Redesigning a minibinder for a phage protein

The target is a phage protein, or possibly one domain of it: MSISFEKLRITLKSVGVPVTRDKAEKGTDYPYIVYSNVSQGKKMASSKVHRRMPYYQISFYTTGTEKDLIALENALEEAGIPYTDFVGIQGDENDDTVTNFYTYVRCIEDGK

The starting binder is: SNHEALFGAMEPLMRLLGRNGVPSRADGRRFLSLAAQFDAVMRDDDATPEDFQRVKDDLERFHRKVEAEIAAQ

A model of the two together, with the target as the first chain:
């Protein structure tokens, strides 16, 4: 059951918090979502069919608790996007009130 | 494939830590280090099967350690 990147992106934006790729803009208020592509995006220049294993890392940064995740979890589940469970880790080395809750999602960007 | 095997080690570790929390700050730091290695290998077009296996073994060893710590609580 394939999940396109565009479906993932729309789903993340539906949560209603700022969503950015790779790195949040300076001054972004908590909570916010950052996503990153973890899969190789290799281009075969001349000869071979490449295989794509597109995983995305989704980070939810908050100064609150895991209760803040409920909207994101609901959105992913309603969209039928399977994810690993969220793991909470320190989100800012200089501010221990910030938690990074993150998970991995498997997507297929171009199913060729 | 190597990517699927490596993700197969990461997924159950994420489930364990997500359900139970990270038991200590030291475990959190180790997990972040392993996650960085996982990300690096997954993105590296030139990674060898040995690179995948090394990170996979480290993830599985960490999983067993944390699992034992949680069970002892």
């Amino acid at each position: 059951m394939s999940i396109s990147f565009e479906k993932l992106r729309i789903t993340l934006k539906s949560v209603g918090v700022p969503v950015t790729r790779d790195k949040a803009e300076k001054g972004t208020d908590y909570p916010y979502i950052v996503y990153s592509n973890v899969s190789q995006g290799k281009k075969m220049a001349s000869s071979k069919v490449h295989r794509r294993m597109p995983y995305y890392q989704i980070s939810f940064y908050t100064t609150g608790t895991e209760k803040d995740l409920i909207a994101l979890e609901n959105a992913l589940e309603e969209a039928g996007i399977p994810y690993t469970d969220f793991v909470g880790i320190q989100g800012d080395e200089n501010d221990d009130t910030v938690t990074n809750f993150y998970t991995y999602v498997r997507c297929i960007e171009d199913g060729k | 494939s190597n990517h699927e095997a490596l993700f197969g080690a990461m997924e159950p570790l994420m489930r364990l830590l997500g359900r139970n929390g990270v038991p200590s700050r030291a475990d959190g730091r180790r997990f972040l280090s392993l996650a960085a290695q996982f990300d690096a290998v997954m993105r590296d077009d030139d990674a060898t099967p040995e690179d995948f296996q090394r990170v996979k073994d480290d993830l599985e060893r960490f999983h067993r350690k944390v699992e034992a710590e949680i069970a002892a609580q």

Every structure and outcome described here is a model's prediction, not an experimental measurement.

The first mutant changes the binder's phenylalanine 31 to serine, and affinity for the target will probably decrease. In the starting design, our baseline, Phe31 sits on the second helix and rests against the target's Ile89 and Tyr102. With serine, the model cannot place the binder reliably. A small polar side chain presumably leaves that greasy patch uncovered, and the baseline stands.

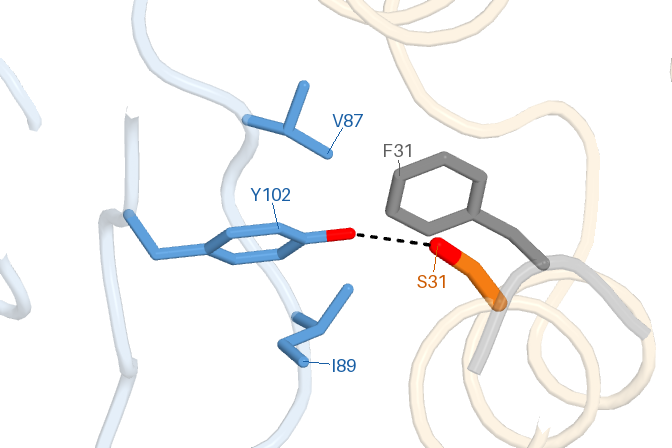
Binder phenylalanine 31 to serine, with the old side chain in gray, the new one in orange, and target Val87, Ile89 and Tyr102 in blue. Only one of the repeated predictions is pictured each time, with dashes for its possible hydrogen bonds; only those that persist from model to model count as bonds in the text.

After changing leucine 32 to isoleucine, the binder is predicted to hold the target about as tightly as the baseline does. Both side chains reach from the second helix to the target's Ile89, as suits two hydrophobic residues of equal size. Leucine stays.

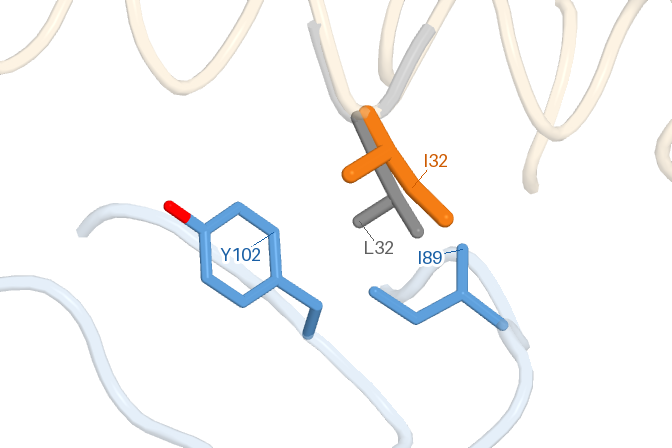
Binder leucine 32 to isoleucine, beside target Ile89 and Tyr102.

With histidine 3 changed to aspartate, the binder's engagement with the target likely intensifies. His3, early in the first helix, hydrogen bonds to the target's Gln40 and leans on Met53, whereas aspartate only grazes Arg51, Arg52 and Met53. Elsewhere, binder Arg25 gains a salt bridge to target Asp96. That bridge may help, as may a negative charge near two arginines. This mutant becomes the baseline.

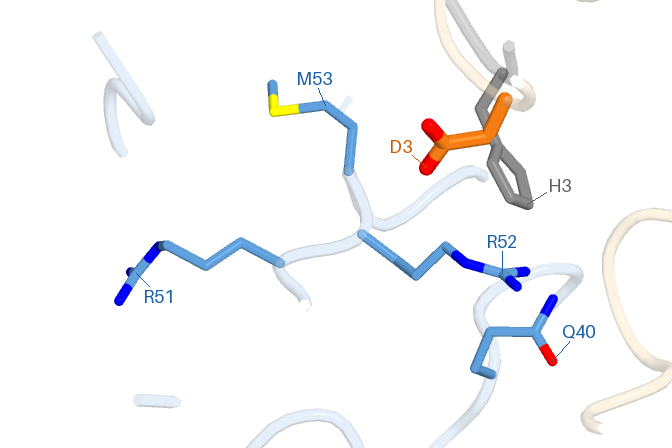
Binder histidine 3 to aspartate, near target Gln40, Arg51, Arg52 and Met53.

If we change methionine 10 to tyrosine and arginine 25 to asparagine, affinity will probably fall sharply. Met10, on the binder's first helix, lies against target Tyr104, while Arg25, on the second, bonds to target Gln90 and Asp96. The mutant has no dependable placement. Tyrosine may crowd the interface, and asparagine cannot form a salt bridge, but their effects cannot be separated. Neither is kept.

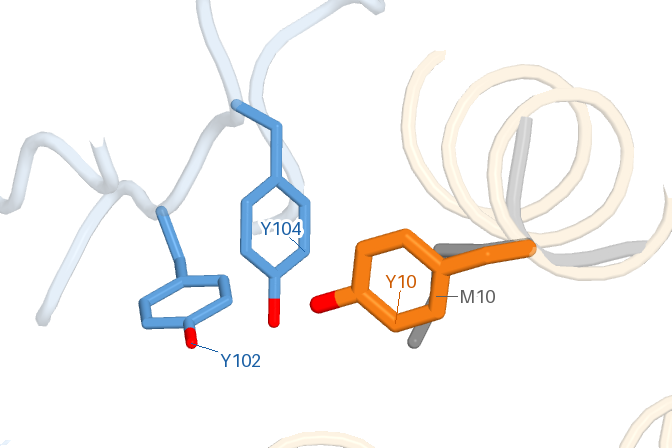
Binder methionine 10 to tyrosine, overlaid on the earlier pose, with target Tyr102 and Tyr104.

After changing methionine 10 to aspartate, the binder is expected to hold on far more loosely than the baseline. Methionine offers the target's Tyr104 a flexible, nonpolar partner, and with aspartate no convincing complex emerges. Burying a charge against that ring is probably costly, so Met10 stays.

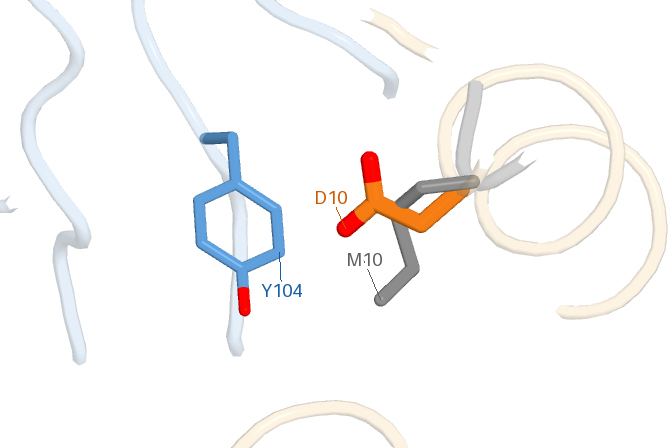
Binder methionine 10 to aspartate, overlaid on the earlier pose, with target Tyr104.

The mutant changing methionine 14 to serine and leucine 32 to serine likely loses much of its engagement. From the binder's first helix, Met14 nestles among target Thr84, Val87, Tyr102, Thr103 and Tyr104, while binder Leu32 covers target Ile89. The model cannot settle on an arrangement for the mutant, plausibly because two serines supply so little hydrophobic surface. Both changes are dropped.

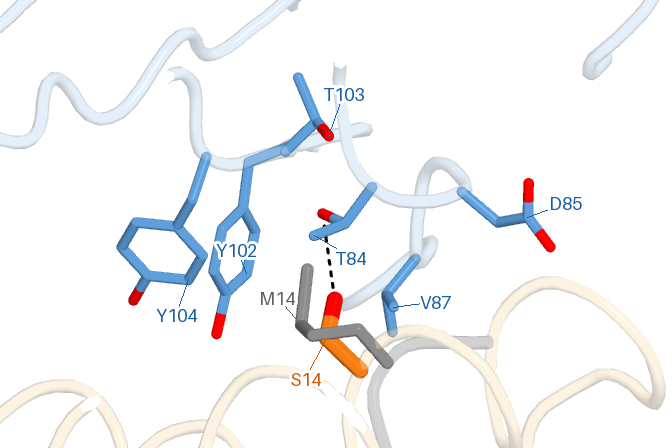
Binder methionine 14 to serine, among target Thr84, Asp85, Val87, Tyr102, Thr103 and Tyr104.

On changing arginine 25 to glutamine and phenylalanine 31 to glutamine, affinity will probably drop steeply. In the baseline, Arg25 bonds to the target's Gln90 and Asp96, and Phe31 meets the target's Tyr102. The mutant's position is uncertain. Losing the charge, the aromatic ring or both could be responsible, and the baseline stands.

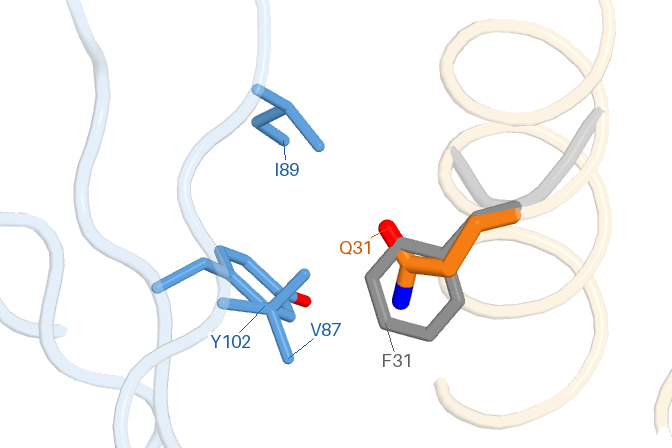
Binder phenylalanine 31 to glutamine, overlaid on the earlier pose, with target Val87, Ile89 and Tyr102.

After changing methionine 14 to lysine and phenylalanine 31 to leucine, the binder's predicted hold is much looser. Both original residues touch the target's Tyr102, and the mutant finds no clear seat. Lysine would bring a charge into Met14's largely nonpolar surroundings, and leucine is smaller than phenylalanine, so either could contribute. Neither carries forward.

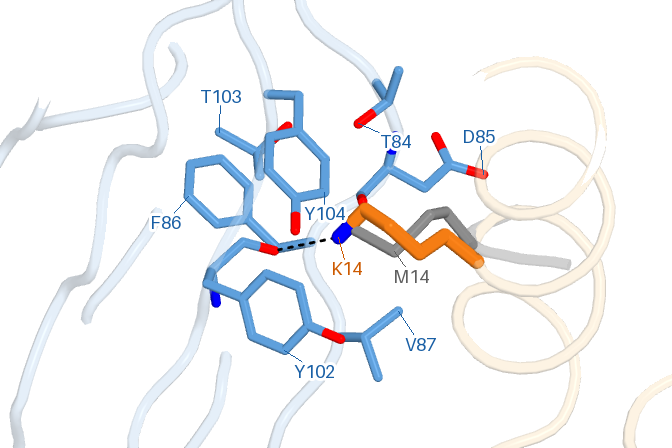
Binder methionine 14 to lysine, among target residues including Thr84, Val87, Tyr102 and Tyr104.

With aspartate 39 changed to asparagine and arginine 43 to serine, engagement likely intensifies greatly. Both sit late in the binder's second helix. Asp39 hydrogen bonds to target Gln57 and Tyr104; asparagine bonds to Tyr102 and Tyr104, rests against the latter, and keeps a contact with Val38. Binder Arg43 bonds to the backbone of target Asn37, whereas serine makes a backbone-to-backbone hydrogen bond with Val38.

Binder Phe31 also gains contact with target Val87 and Ile89, and binder Leu32 with target Tyr102. A neutral amide may suit the tyrosines better, or a shorter residue at 43 may let the helix settle, so the credit belongs to the pair. Both join the baseline.

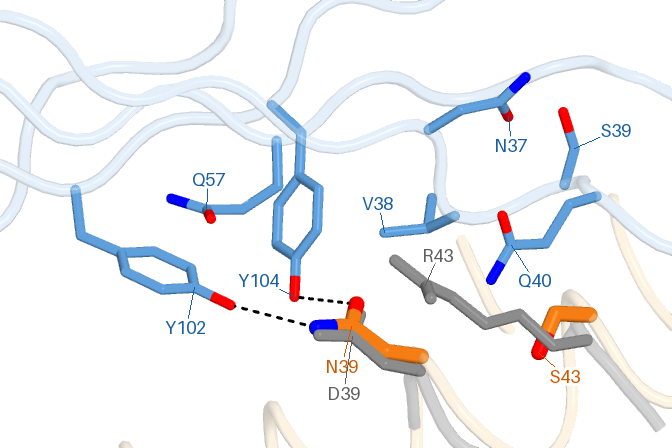
Binder aspartate 39 to asparagine and arginine 43 to serine, with target residues including Asn37, Val38, Gln57, Tyr102 and Tyr104.

If we change phenylalanine 31 to leucine alone, affinity will probably decrease. The ring spans target Val87, Ile89 and Tyr102, but leucine reaches only Tyr102. Among other shifts, binder Arg15 gains a salt bridge to target Asp85, while binder Arg25 loses its own to Asp96. Hydrophobic character seems insufficient without the ring's reach, and Phe31 stays.

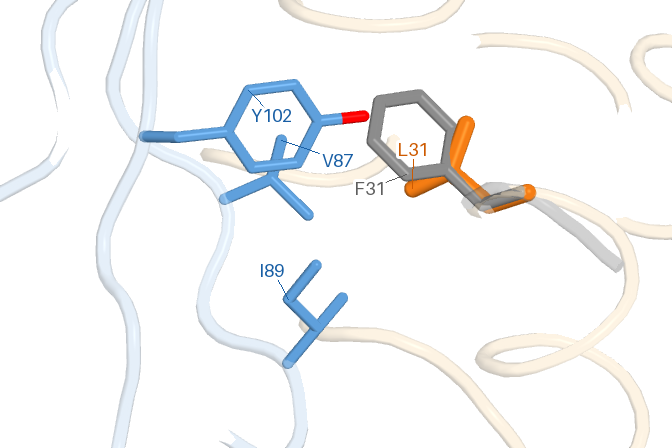
Binder phenylalanine 31 to leucine, facing target Val87, Ile89 and Tyr102.

After changing phenylalanine 31 to tyrosine, the binder is predicted to grip far more loosely than the baseline. Tyrosine adds only a hydroxyl to the ring that covers target Val87, Ile89 and Tyr102, yet no trustworthy complex results. Perhaps that polar group finds neither room nor a partner there. The change is dropped.

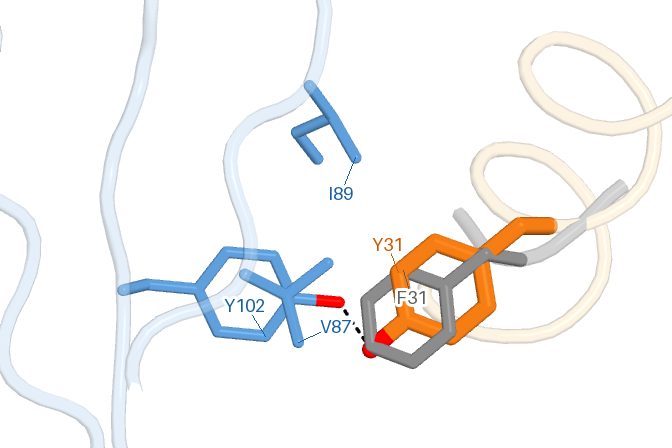
Binder phenylalanine 31 to tyrosine, facing target Val87, Ile89 and Tyr102.

In the mutant changing glutamate 4 to phenylalanine and leucine 17 to tyrosine, engagement likely fades severely. These first-helix residues touch the target's Met53 and Val87, respectively, and the model cannot position their replacements with confidence. The larger rings may not fit, though the contacts do not say which matters. Neither is kept.

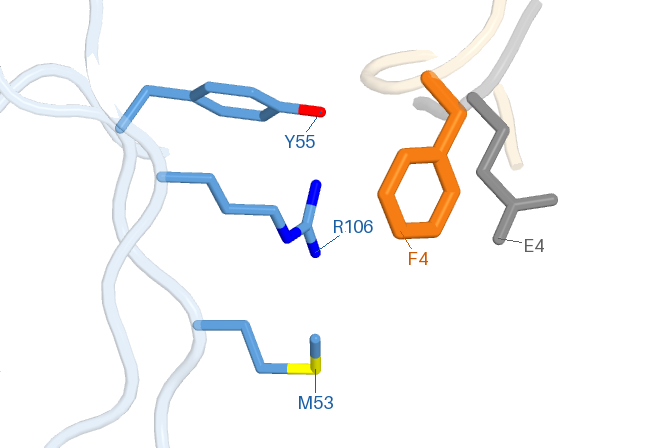
Binder glutamate 4 to phenylalanine, near target Met53, Tyr55 and Arg106.

On changing glycine 18 to serine, affinity will probably increase. Gly18, on the binder's first helix, only brushes target Asp85, Phe86 and Val87. Serine sits against Asp85 and hydrogen bonds to the backbone of Phe86, apparently filling a small polar gap. Binder Arg15 also gains a salt bridge to target Asp85, although binder Asp3 loses a hydrogen bond to the backbone of target Met53. Ser18 joins the baseline.

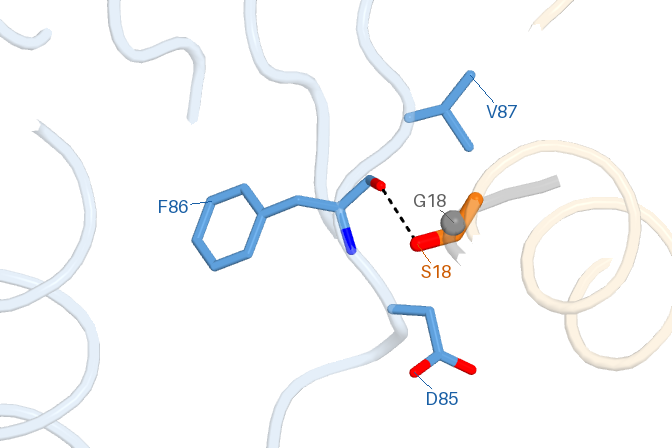
Binder glycine 18 to serine, beside target Asp85, Phe86 and Val87.

After changing methionine 14 to valine and asparagine 39 to isoleucine, the binder is expected to hold on much more weakly. Both original residues engage the target's Tyr102 and Tyr104, and the mutant's placement is unresolved. Valine may lack methionine's reach, and isoleucine's side chain cannot make asparagine's hydrogen bonds. The baseline stands.

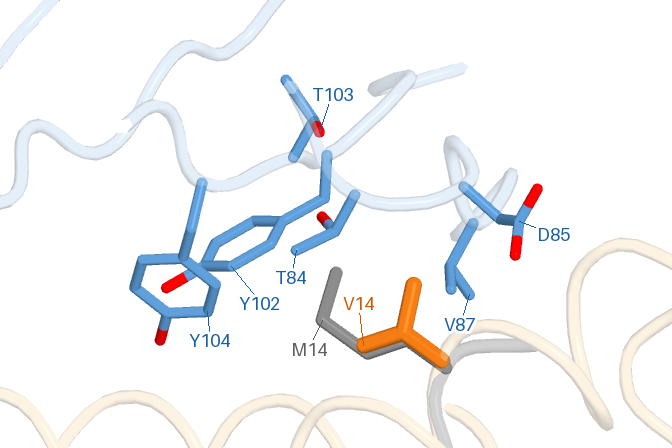
Binder methionine 14 to valine, overlaid on the earlier pose, with target residues including Thr84, Val87, Tyr102 and Tyr104.

With glycine 28 changed to leucine, engagement likely fades sharply. Gly28, on the binder's second helix, just skims the target's Ile89. The mutant adopts a different pose, with leucine against target Glu77 and Pro82. This suggests that the original arrangement has no room for a bulky side chain here, and glycine stays.

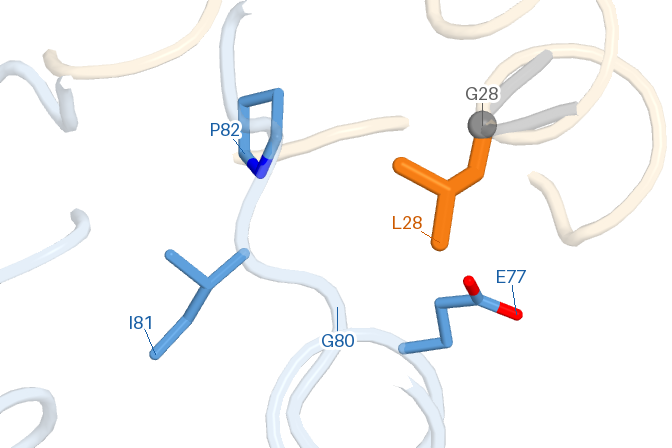
Binder glycine 28 to leucine, with the old binder overlaid on the new pose, near target Glu77, Gly80, Ile81 and Pro82.

If we change aspartate 44 to proline and aspartate 45 to proline, affinity will probably stay put. In this binder loop, position 44 gains a contact with target Gln40, while position 45 loses a faint one. The loop appears peripheral enough to tolerate the rigid prolines, but they are not carried forward.

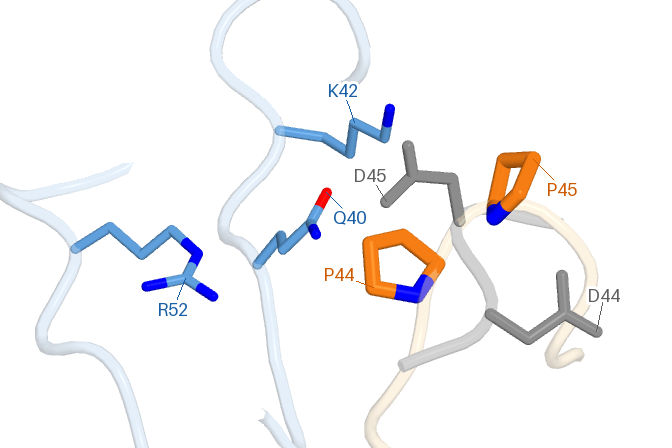
Binder aspartates 44 and 45 to proline, near target Gln40, Lys42 and Arg52.

The best design carries Asp3, Ser18, Asn39 and Ser43, has a confidently modelled interface, and is predicted to bind far better than the start: SNDEALFGAMEPLMRLLSRNGVPSRADGRRFLSLAAQFNAVMSDDDATPEDFQRVKDDLERFHRKVEAEIAAQ

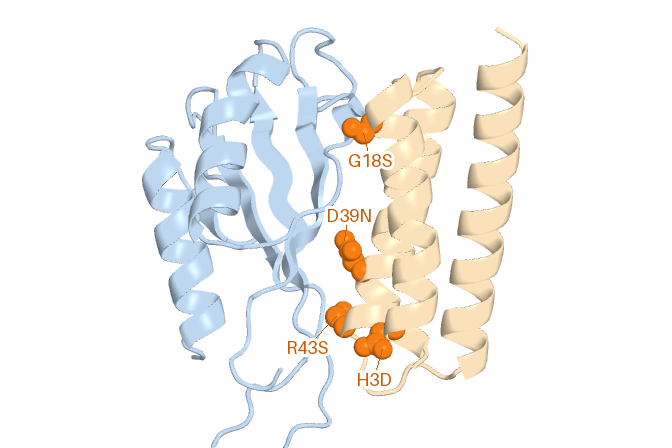
The final complex, with the target in pale blue, the binder in pale orange, and side chains that differ from the start as orange spheres.

The predictions favor a binder that covers the target's exposed strand residues Tyr55, Val87, Ile89, Tyr102 and Tyr104 with well-fitted hydrophobic side chains. Binder Met10, Met14 and Phe31 appear central, although Met14 is only ever changed alongside another residue. Position 31 prefers phenylalanine to serine, leucine or tyrosine, while position 32 accepts leucine or isoleucine. Binder Phe7, Leu17, Ala35, Phe38 and Met42 complete the modelled nonpolar face.

Around that face, the predictions favor matched polar groups on the binder: a small hydrogen-bonding serine at 18, aspartate at 3, and asparagine at 39 together with serine at 43. Binder Arg15 and Arg25 supply partners for the target's Asp85 and Asp96. The things to avoid are charged or small polar residues in the hydrophobic center, a hydroxyl on the ring at 31, and bulk at Gly28.